Target, the Swiss Army Knife RNA repair protein HAD domain-containing protein from Ostreococcus (possibly one domain of it): MATDASETMVEDAVGAEDGFEELHVFDFDGTLVDTPTPKEGMRSYEIATGREWPFQGWWGRAESLEPPLTMASGPALDEYRESAANATVARVMMTGRRGKLRQSVEAVMRSFDINCHEHIFNCTGHDTLSYKQNELRRLVKKYKPKRVRIWEDRISHAREFQDMDVEFRSTHGVESWRVTLVEPSNDF

Starting design, a 67-residue minibinder: MSERQERIAAELKRRYGDNPTLFEFLLRHLLSSGPNPPESLEELAEQVRQADRERARSRGSDDDDDR

Backbone model:
């Protein structure tokens, strides 16, 4: 009776999945790493090779993440490094790219010294927003964080993720829920 | 700014004012809507969602080709 409460309080103090207090979720493209976009990337490919982009699609092609294309630091990379320096933070990369691109994405991440506790890819067949919302729910249940931070470059997704704060603050013990919209591309 | 835009801007500030990057971006979209301003926050949200979809399409991304 009394011992259960005492041991529960100690376990609750460490009760995050791996002793984490915070959950930080980072998008990949345009957030952690400034990866080439279809319009500019296909142009860069043509300049570098002398040939038109020979594949169907862009985001599903590993070649969009390989030489001669180049990658740059993303607008959230400094914040990622702050997260990585904090042992109480579970770090997650969550991308809409498909699972077949894991090796390519993780190779780029390694080149920027990015390594997260989870690297999540869309293997679900659902649209990107729905898949990401479901993964956010799973992550909160798994890590039981007091604080959640999410970085996203798509304004419509950032708005939807921010609106999820009501769901978690009342039912999951999340004390803080914050979505950071990083420098959106020139879409407005 | 029209009375409708002021009402929507006030709602944006009420709901997203504590998130300045999101608030400023949505406000900029509202104020740049030109002759066809949204009539509600819900319509603004739909315009932004539609613009995200059009951006993906116009940049050569198709089908299940997403990030």

The binder's three helices sit against a target helix bearing I155, S156, R159, Q162 and D163, and beside a strand bearing L181. Its acidic tail, which ends in an arginine, reaches target loops around D27, W59 and D153. All structures and changes in binding described here are predictions, not measurements.

Problem: The first round makes T21->Q in the binder's second helix. How does it compare with the starting design?

Solution: Predicted binding improves. T21 hydrogen-bonds to the backbone of target L181, and Q21 keeps that bond while also packing against the residue. The longer side chain may cover enough of the leucine to offset contacts lost elsewhere, including the salt bridge from binder R55 to target D187. This becomes the running best.

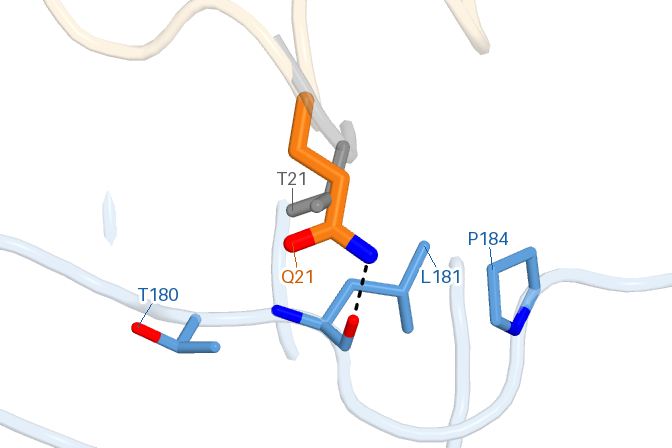
T21->Q beside target T180, L181 and P184; in the close-ups, old side chains are gray, new ones orange and target residues blue. The close-ups each come from a single predicted structure, whose polar contacts are dashed; a bond that most other predictions lack is treated as absent in the text.

Problem: What happens when Q21->F, L22->W and L26->H enter the second helix together?

Solution: The variant scores far below the running best and is dropped. F21 still lies against target L181 but cannot hydrogen-bond to it. Position 22 trades target Q162 for A158, H26 gives up the leucine's contact with target R159, and binder Y16 stops packing on target R159 and D163. This round cannot divide the blame among the mutations.

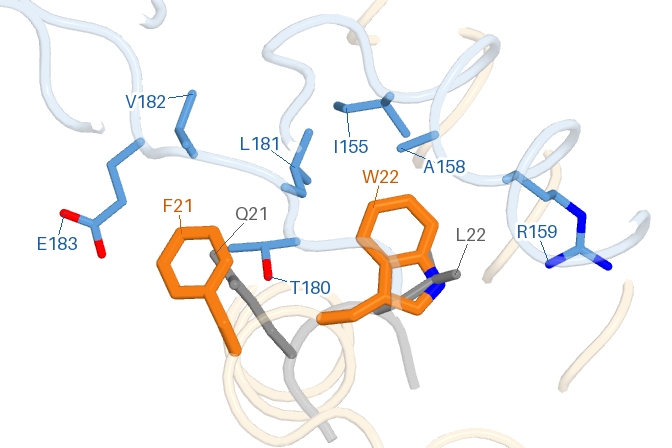
L22->W and Q21->F near target I155, A158, R159 and L181.

Problem: Binder L22 rests on target R159 and Q162. What does L22->F do?

Solution: It underperforms in silico, so leucine stays. The ring keeps both partners and adds target A158 and L181, but binder Y16 loses its packing on target R159. Extra bulk may disturb that neighbor, and touching more residues need not mean a better fit.

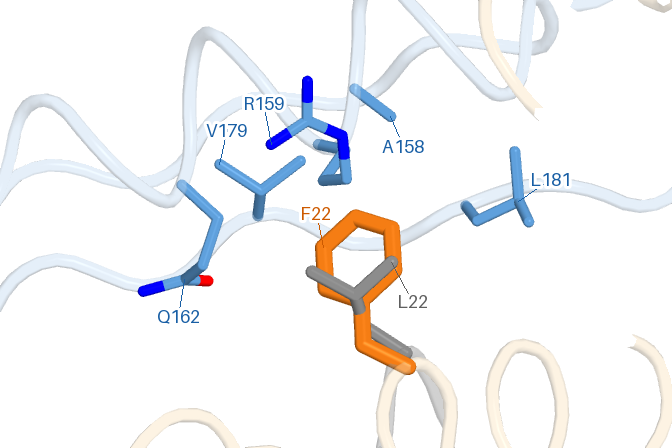
L22->F among target A158, R159, Q162 and L181.

Problem: How does L22->W fare on its own?

Solution: It is expected to reduce affinity sharply and is rejected. Where leucine had defined contacts, the tryptophan variant cannot be placed reliably on the target. Together with the phenylalanine result, this suggests limited room at position 22, and tryptophan alone could account for the earlier triple mutant's drop.

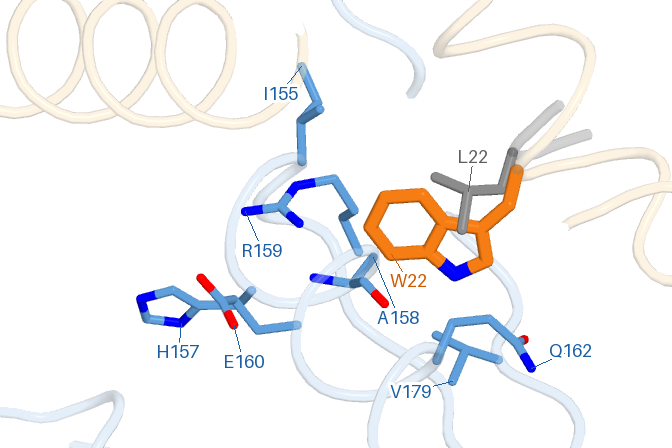
L22->W laid onto the earlier design's pose, near target A158, R159 and Q162.

Problem: In the third helix, binder V48 only grazes target I155. What follows from V48->I?

Solution: Predicted binding is essentially unchanged. I48 packs against target I155 and S156, while binder F25 loses contact with target I155 and F188. These and other small rearrangements may cancel out. Valine is retained.

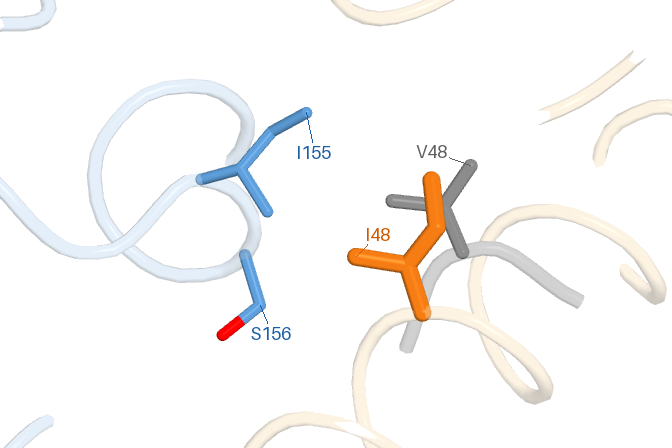
V48->I next to target I155 and S156.

Problem: What is the effect of reversing the charge at the binder's C-terminus with R67->E?

Solution: The mutation scores below the running best and is set aside. R67 forms a salt bridge with target D153 and packs on target D29, W59 and R154. E67 finds no lasting partner, and the binder shifts. Although arginine sits near the like-charged target R154, the surrounding aspartates appear to make this a place for positive charge.

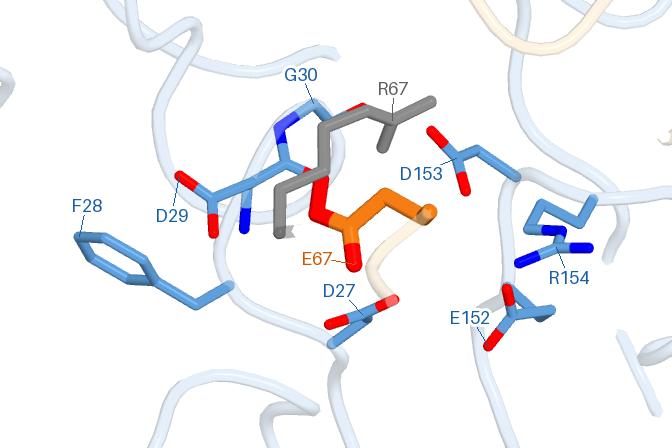
R67->E near target D27, D29, D153 and R154, with the old binder laid onto the new pose.

Problem: Y16->T puts a smaller hydroxyl-bearing residue in the binder's first helix. What is the result?

Solution: Predicted binding is greatly reduced, and tyrosine stays. Y16 lies across target R159, Q162 and D163 and hydrogen-bonds to D163. With threonine, no dependable bound arrangement emerges. It probably has too little reach and surface to do the same work.

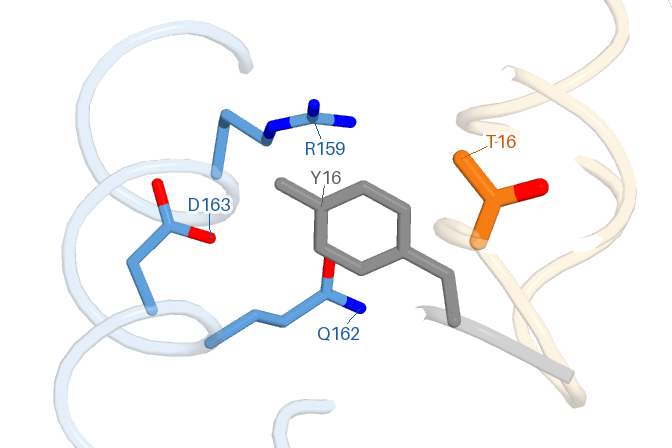
Y16->T facing target R159, Q162 and D163.

Problem: How does Q21->S, another polar choice in the second helix, compare?

Solution: Serine underperforms glutamine in silico and is not kept. Both pack on target L181 and hydrogen-bond to its backbone, and elsewhere the changes are mixed, so the contacts do not explain the loss. Threonine's earlier showing also fits a preference for the longer side chain.

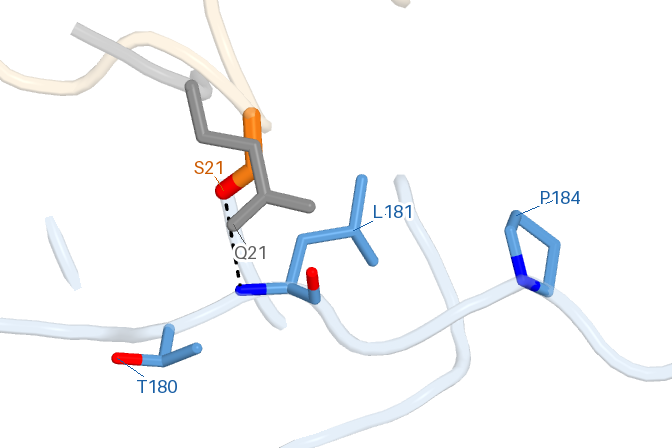
Q21->S beside target T180, L181 and P184.

Problem: Binder A56, in the third helix, just brushes target R154. What does A56->D change?

Solution: It is expected to enhance affinity. D56 forms a salt bridge with target R154, packs against target W59 and makes a backbone hydrogen bond to it. Pairing an acid with the nearby arginine plausibly secures this part of the helix. Binder Y16 also gains a hydrogen bond to target R159. The running best now carries Q21 and D56.

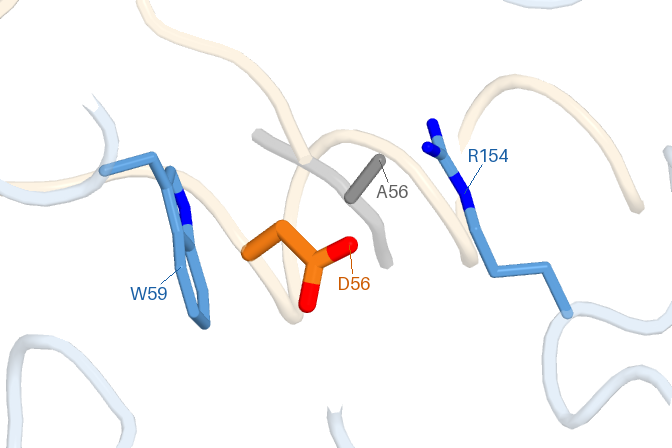
A56->D with target W59 and R154.

Problem: Binder R15 lies near both target R159 and target D163. How does R15->I play out?

Solution: Predicted binding is reduced, so arginine remains. Isoleucine removes the like-charge encounter with target R159, but it also loses the salt bridge to target D163 and makes no stable contact of its own. The attraction seems to be worth more than the repulsion costs.

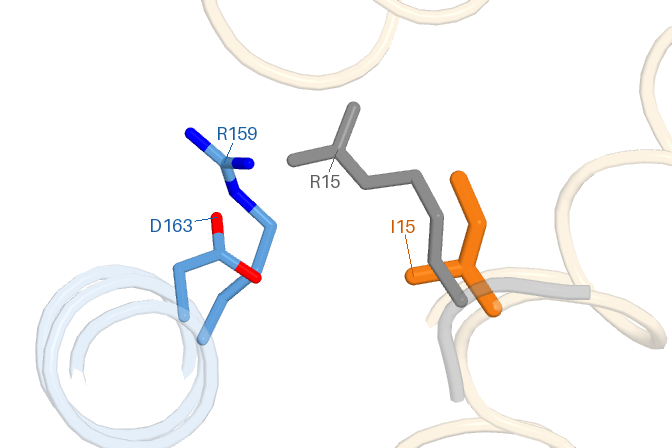
R15->I near target R159 and D163.

Problem: What if the binder's terminal residue is made small and hydrophobic with R67->V?

Solution: The variant falls far below the running best in silico and is discarded. Here R67 forms salt bridges with target D27 and D153 and hydrogen-bonds to the backbones of target D29 and G96. V67 keeps none of this, the binder moves, and binder D56 loses its hydrogen bond to target W59. Since a neutral residue also does poorly, glutamate's problem was probably more than repulsion: the arginine itself appears to anchor the tail.

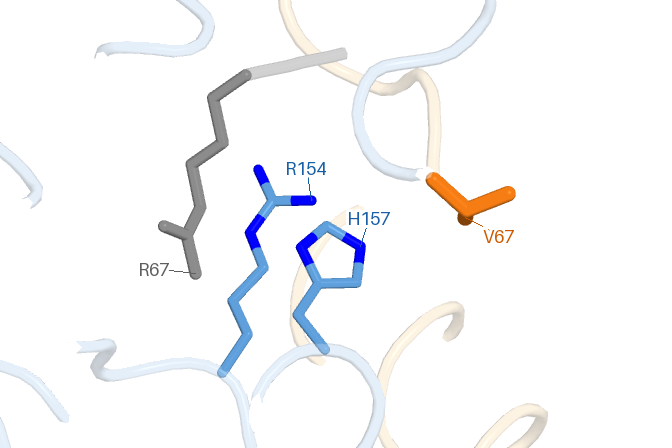
R67->V near target R154 and H157, with the old binder laid onto the new pose.

Problem: This round combines E24->R in the second helix, D52->E in the third and S58->G in the tail. How does the set do?

Solution: It outperforms the running best in silico, and all three mutations are carried forward. Binder E52 preserves aspartate's packing on target R154 and its hydrogen bonds to target I155 and S156, and adds packing on target I155 and F188. Position 24 has no persistent target contact before or after. G58 loosens serine's contact with target P38, while neighboring binder R59 gains a backbone hydrogen bond to target G57. Glutamate's reach and glycine's flexibility could each help, but no mutation is isolated.

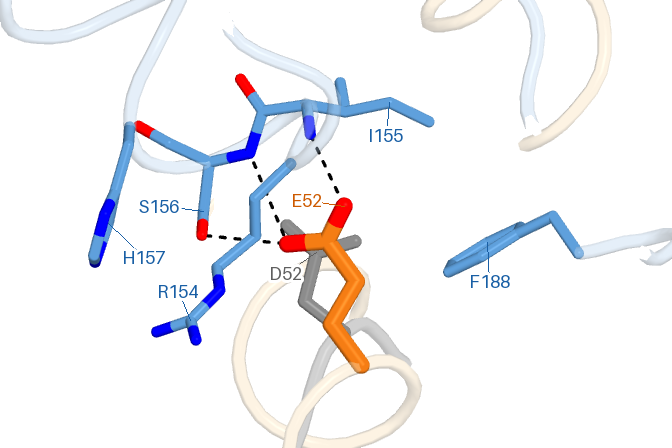
D52->E against target R154, I155, S156 and F188.

Problem: What comes of making A51->E, E52->D and D56->G together in the binder's third helix?

Solution: Together they are expected to reduce affinity severely, and none is kept. A51 packed on target F188, whereas E51 sits near the like-charged target D187. D52 retains its hydrogen bonds but stops packing on target I155 and F188. G56 forfeits the salt bridge to target R154 and the hydrogen bond to target W59, and may destabilize the helix. The binder shifts, and any of the three could contribute.

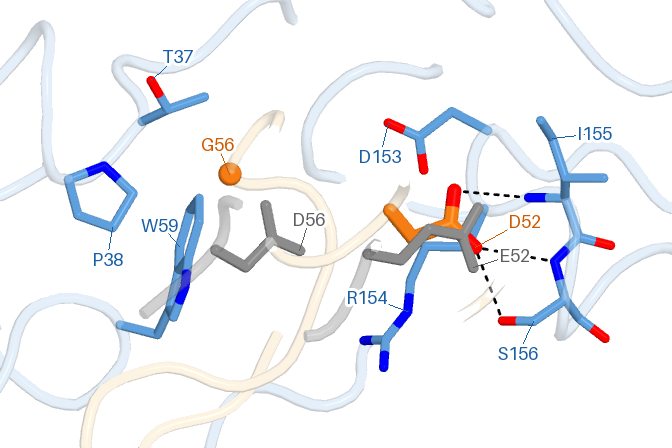
E52->D and D56->G near target W59, R154, I155 and S156.

Problem: Binder R59 touches several target residues from the tail. What does R59->V do?

Solution: It scores about level with the running best, which stands. Arginine packs on target M42 and W53, forms a salt bridge with target E52, and hydrogen-bonds to the backbones of target W53 and G57. Valine merely skims target M42. The contacts do not explain the tie, though interactions made by a flexible segment may be worth less than they look.

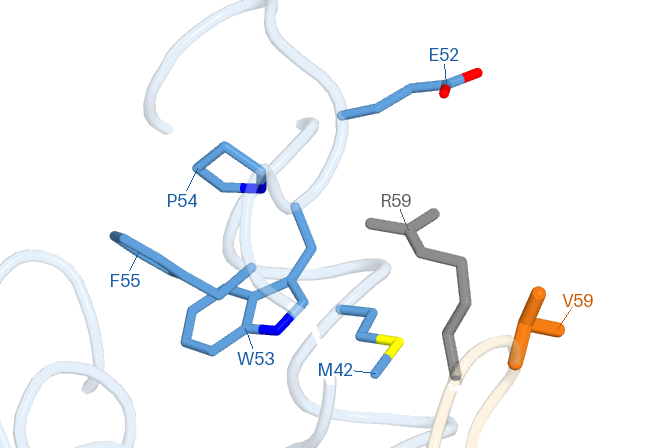
R59->V near target M42, E52 and W53.

Problem: Binder L41, in the third helix, has only a glancing contact with target R159. What is the outcome of L41->G?

Solution: Predicted binding drops steeply, and leucine is retained. G41 has no regular target contact, and binder Y16 loses its hydrogen bond to target R159, which seems little for so large an effect. Leucine may support the binder's own fold, which glycine would weaken by removing packing and loosening the helix.

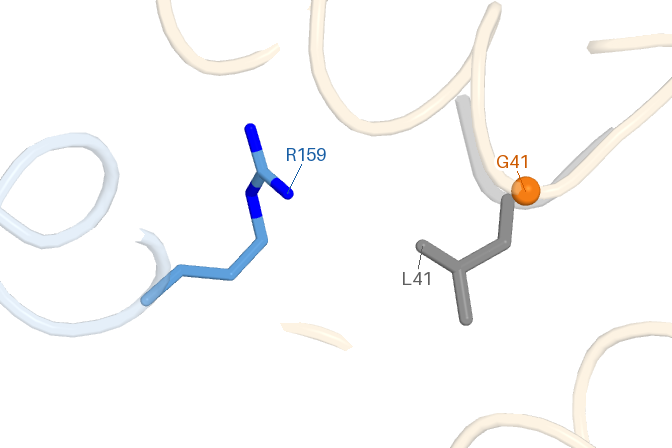
L41->G near target R159.

Problem: Y16->F removes the hydroxyl from the binder's tyrosine. How does the design respond?

Solution: It underperforms in silico by a wide margin and is rejected. F16 still packs on target R159, Q162 and D163, but the hydrogen bonds to R159 and D163 are gone. Given the threonine result, this position appears to need both the ring and the hydroxyl it holds out toward those charged residues.

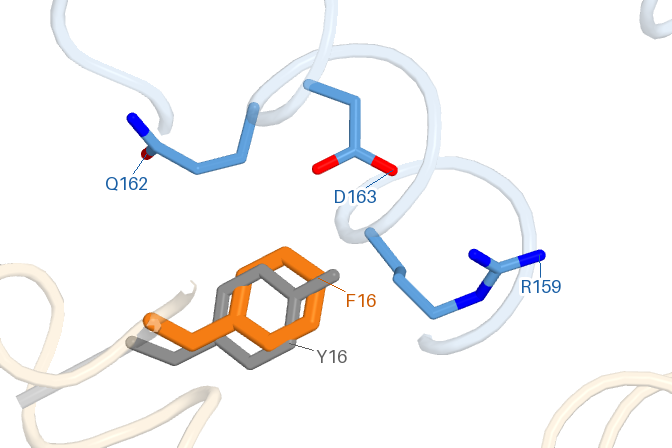
Y16->F facing target R159, Q162 and D163.

The best design overall comes from round 12 and carries T21->Q, E24->R, D52->E, A56->D and S58->G. It scores far above the start in silico, and its interface is modelled with confidence.

Final design: MSERQERIAAELKRRYGDNPQLFRFLLRHLLSSGPNPPESLEELAEQVRQAERERDRGRGSDDDDDR

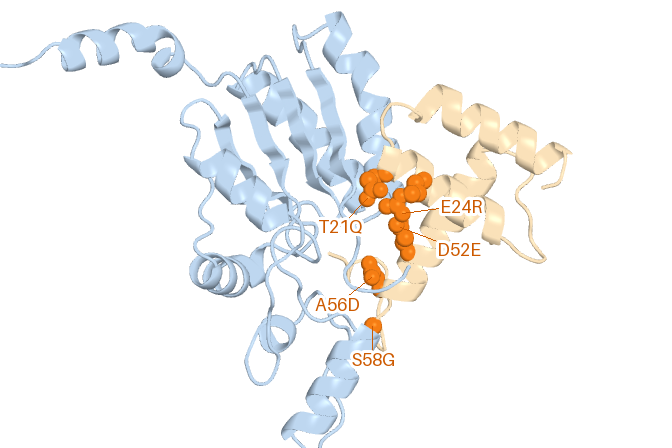
The whole final complex, with the target pale blue, the binder pale orange and side chains that differ from the start as orange spheres.

The predictions favor a binder that holds both the target helix and the neighboring loops. Against target R159, Q162 and D163, they favor tyrosine at binder position 16, arginine at 15 and leucine at 22. Glutamine is preferred at 21, although its contact with target L181 is not evident in the final model. In the third helix, aspartate at 56 pairs with target R154, and glutamate at 52 fits against target I155, S156 and F188, though its benefit is seen only alongside other mutations. The tail calls for arginine at 67, among the target's aspartates.

Binder positions 48 and 59 tolerate the replacements tried. The changes to avoid, by these predictions, are aromatic bulk at 22, loss of the ring or hydroxyl at 16, loss of the positive charge at 15 or 67, and glycine in place of leucine at 41.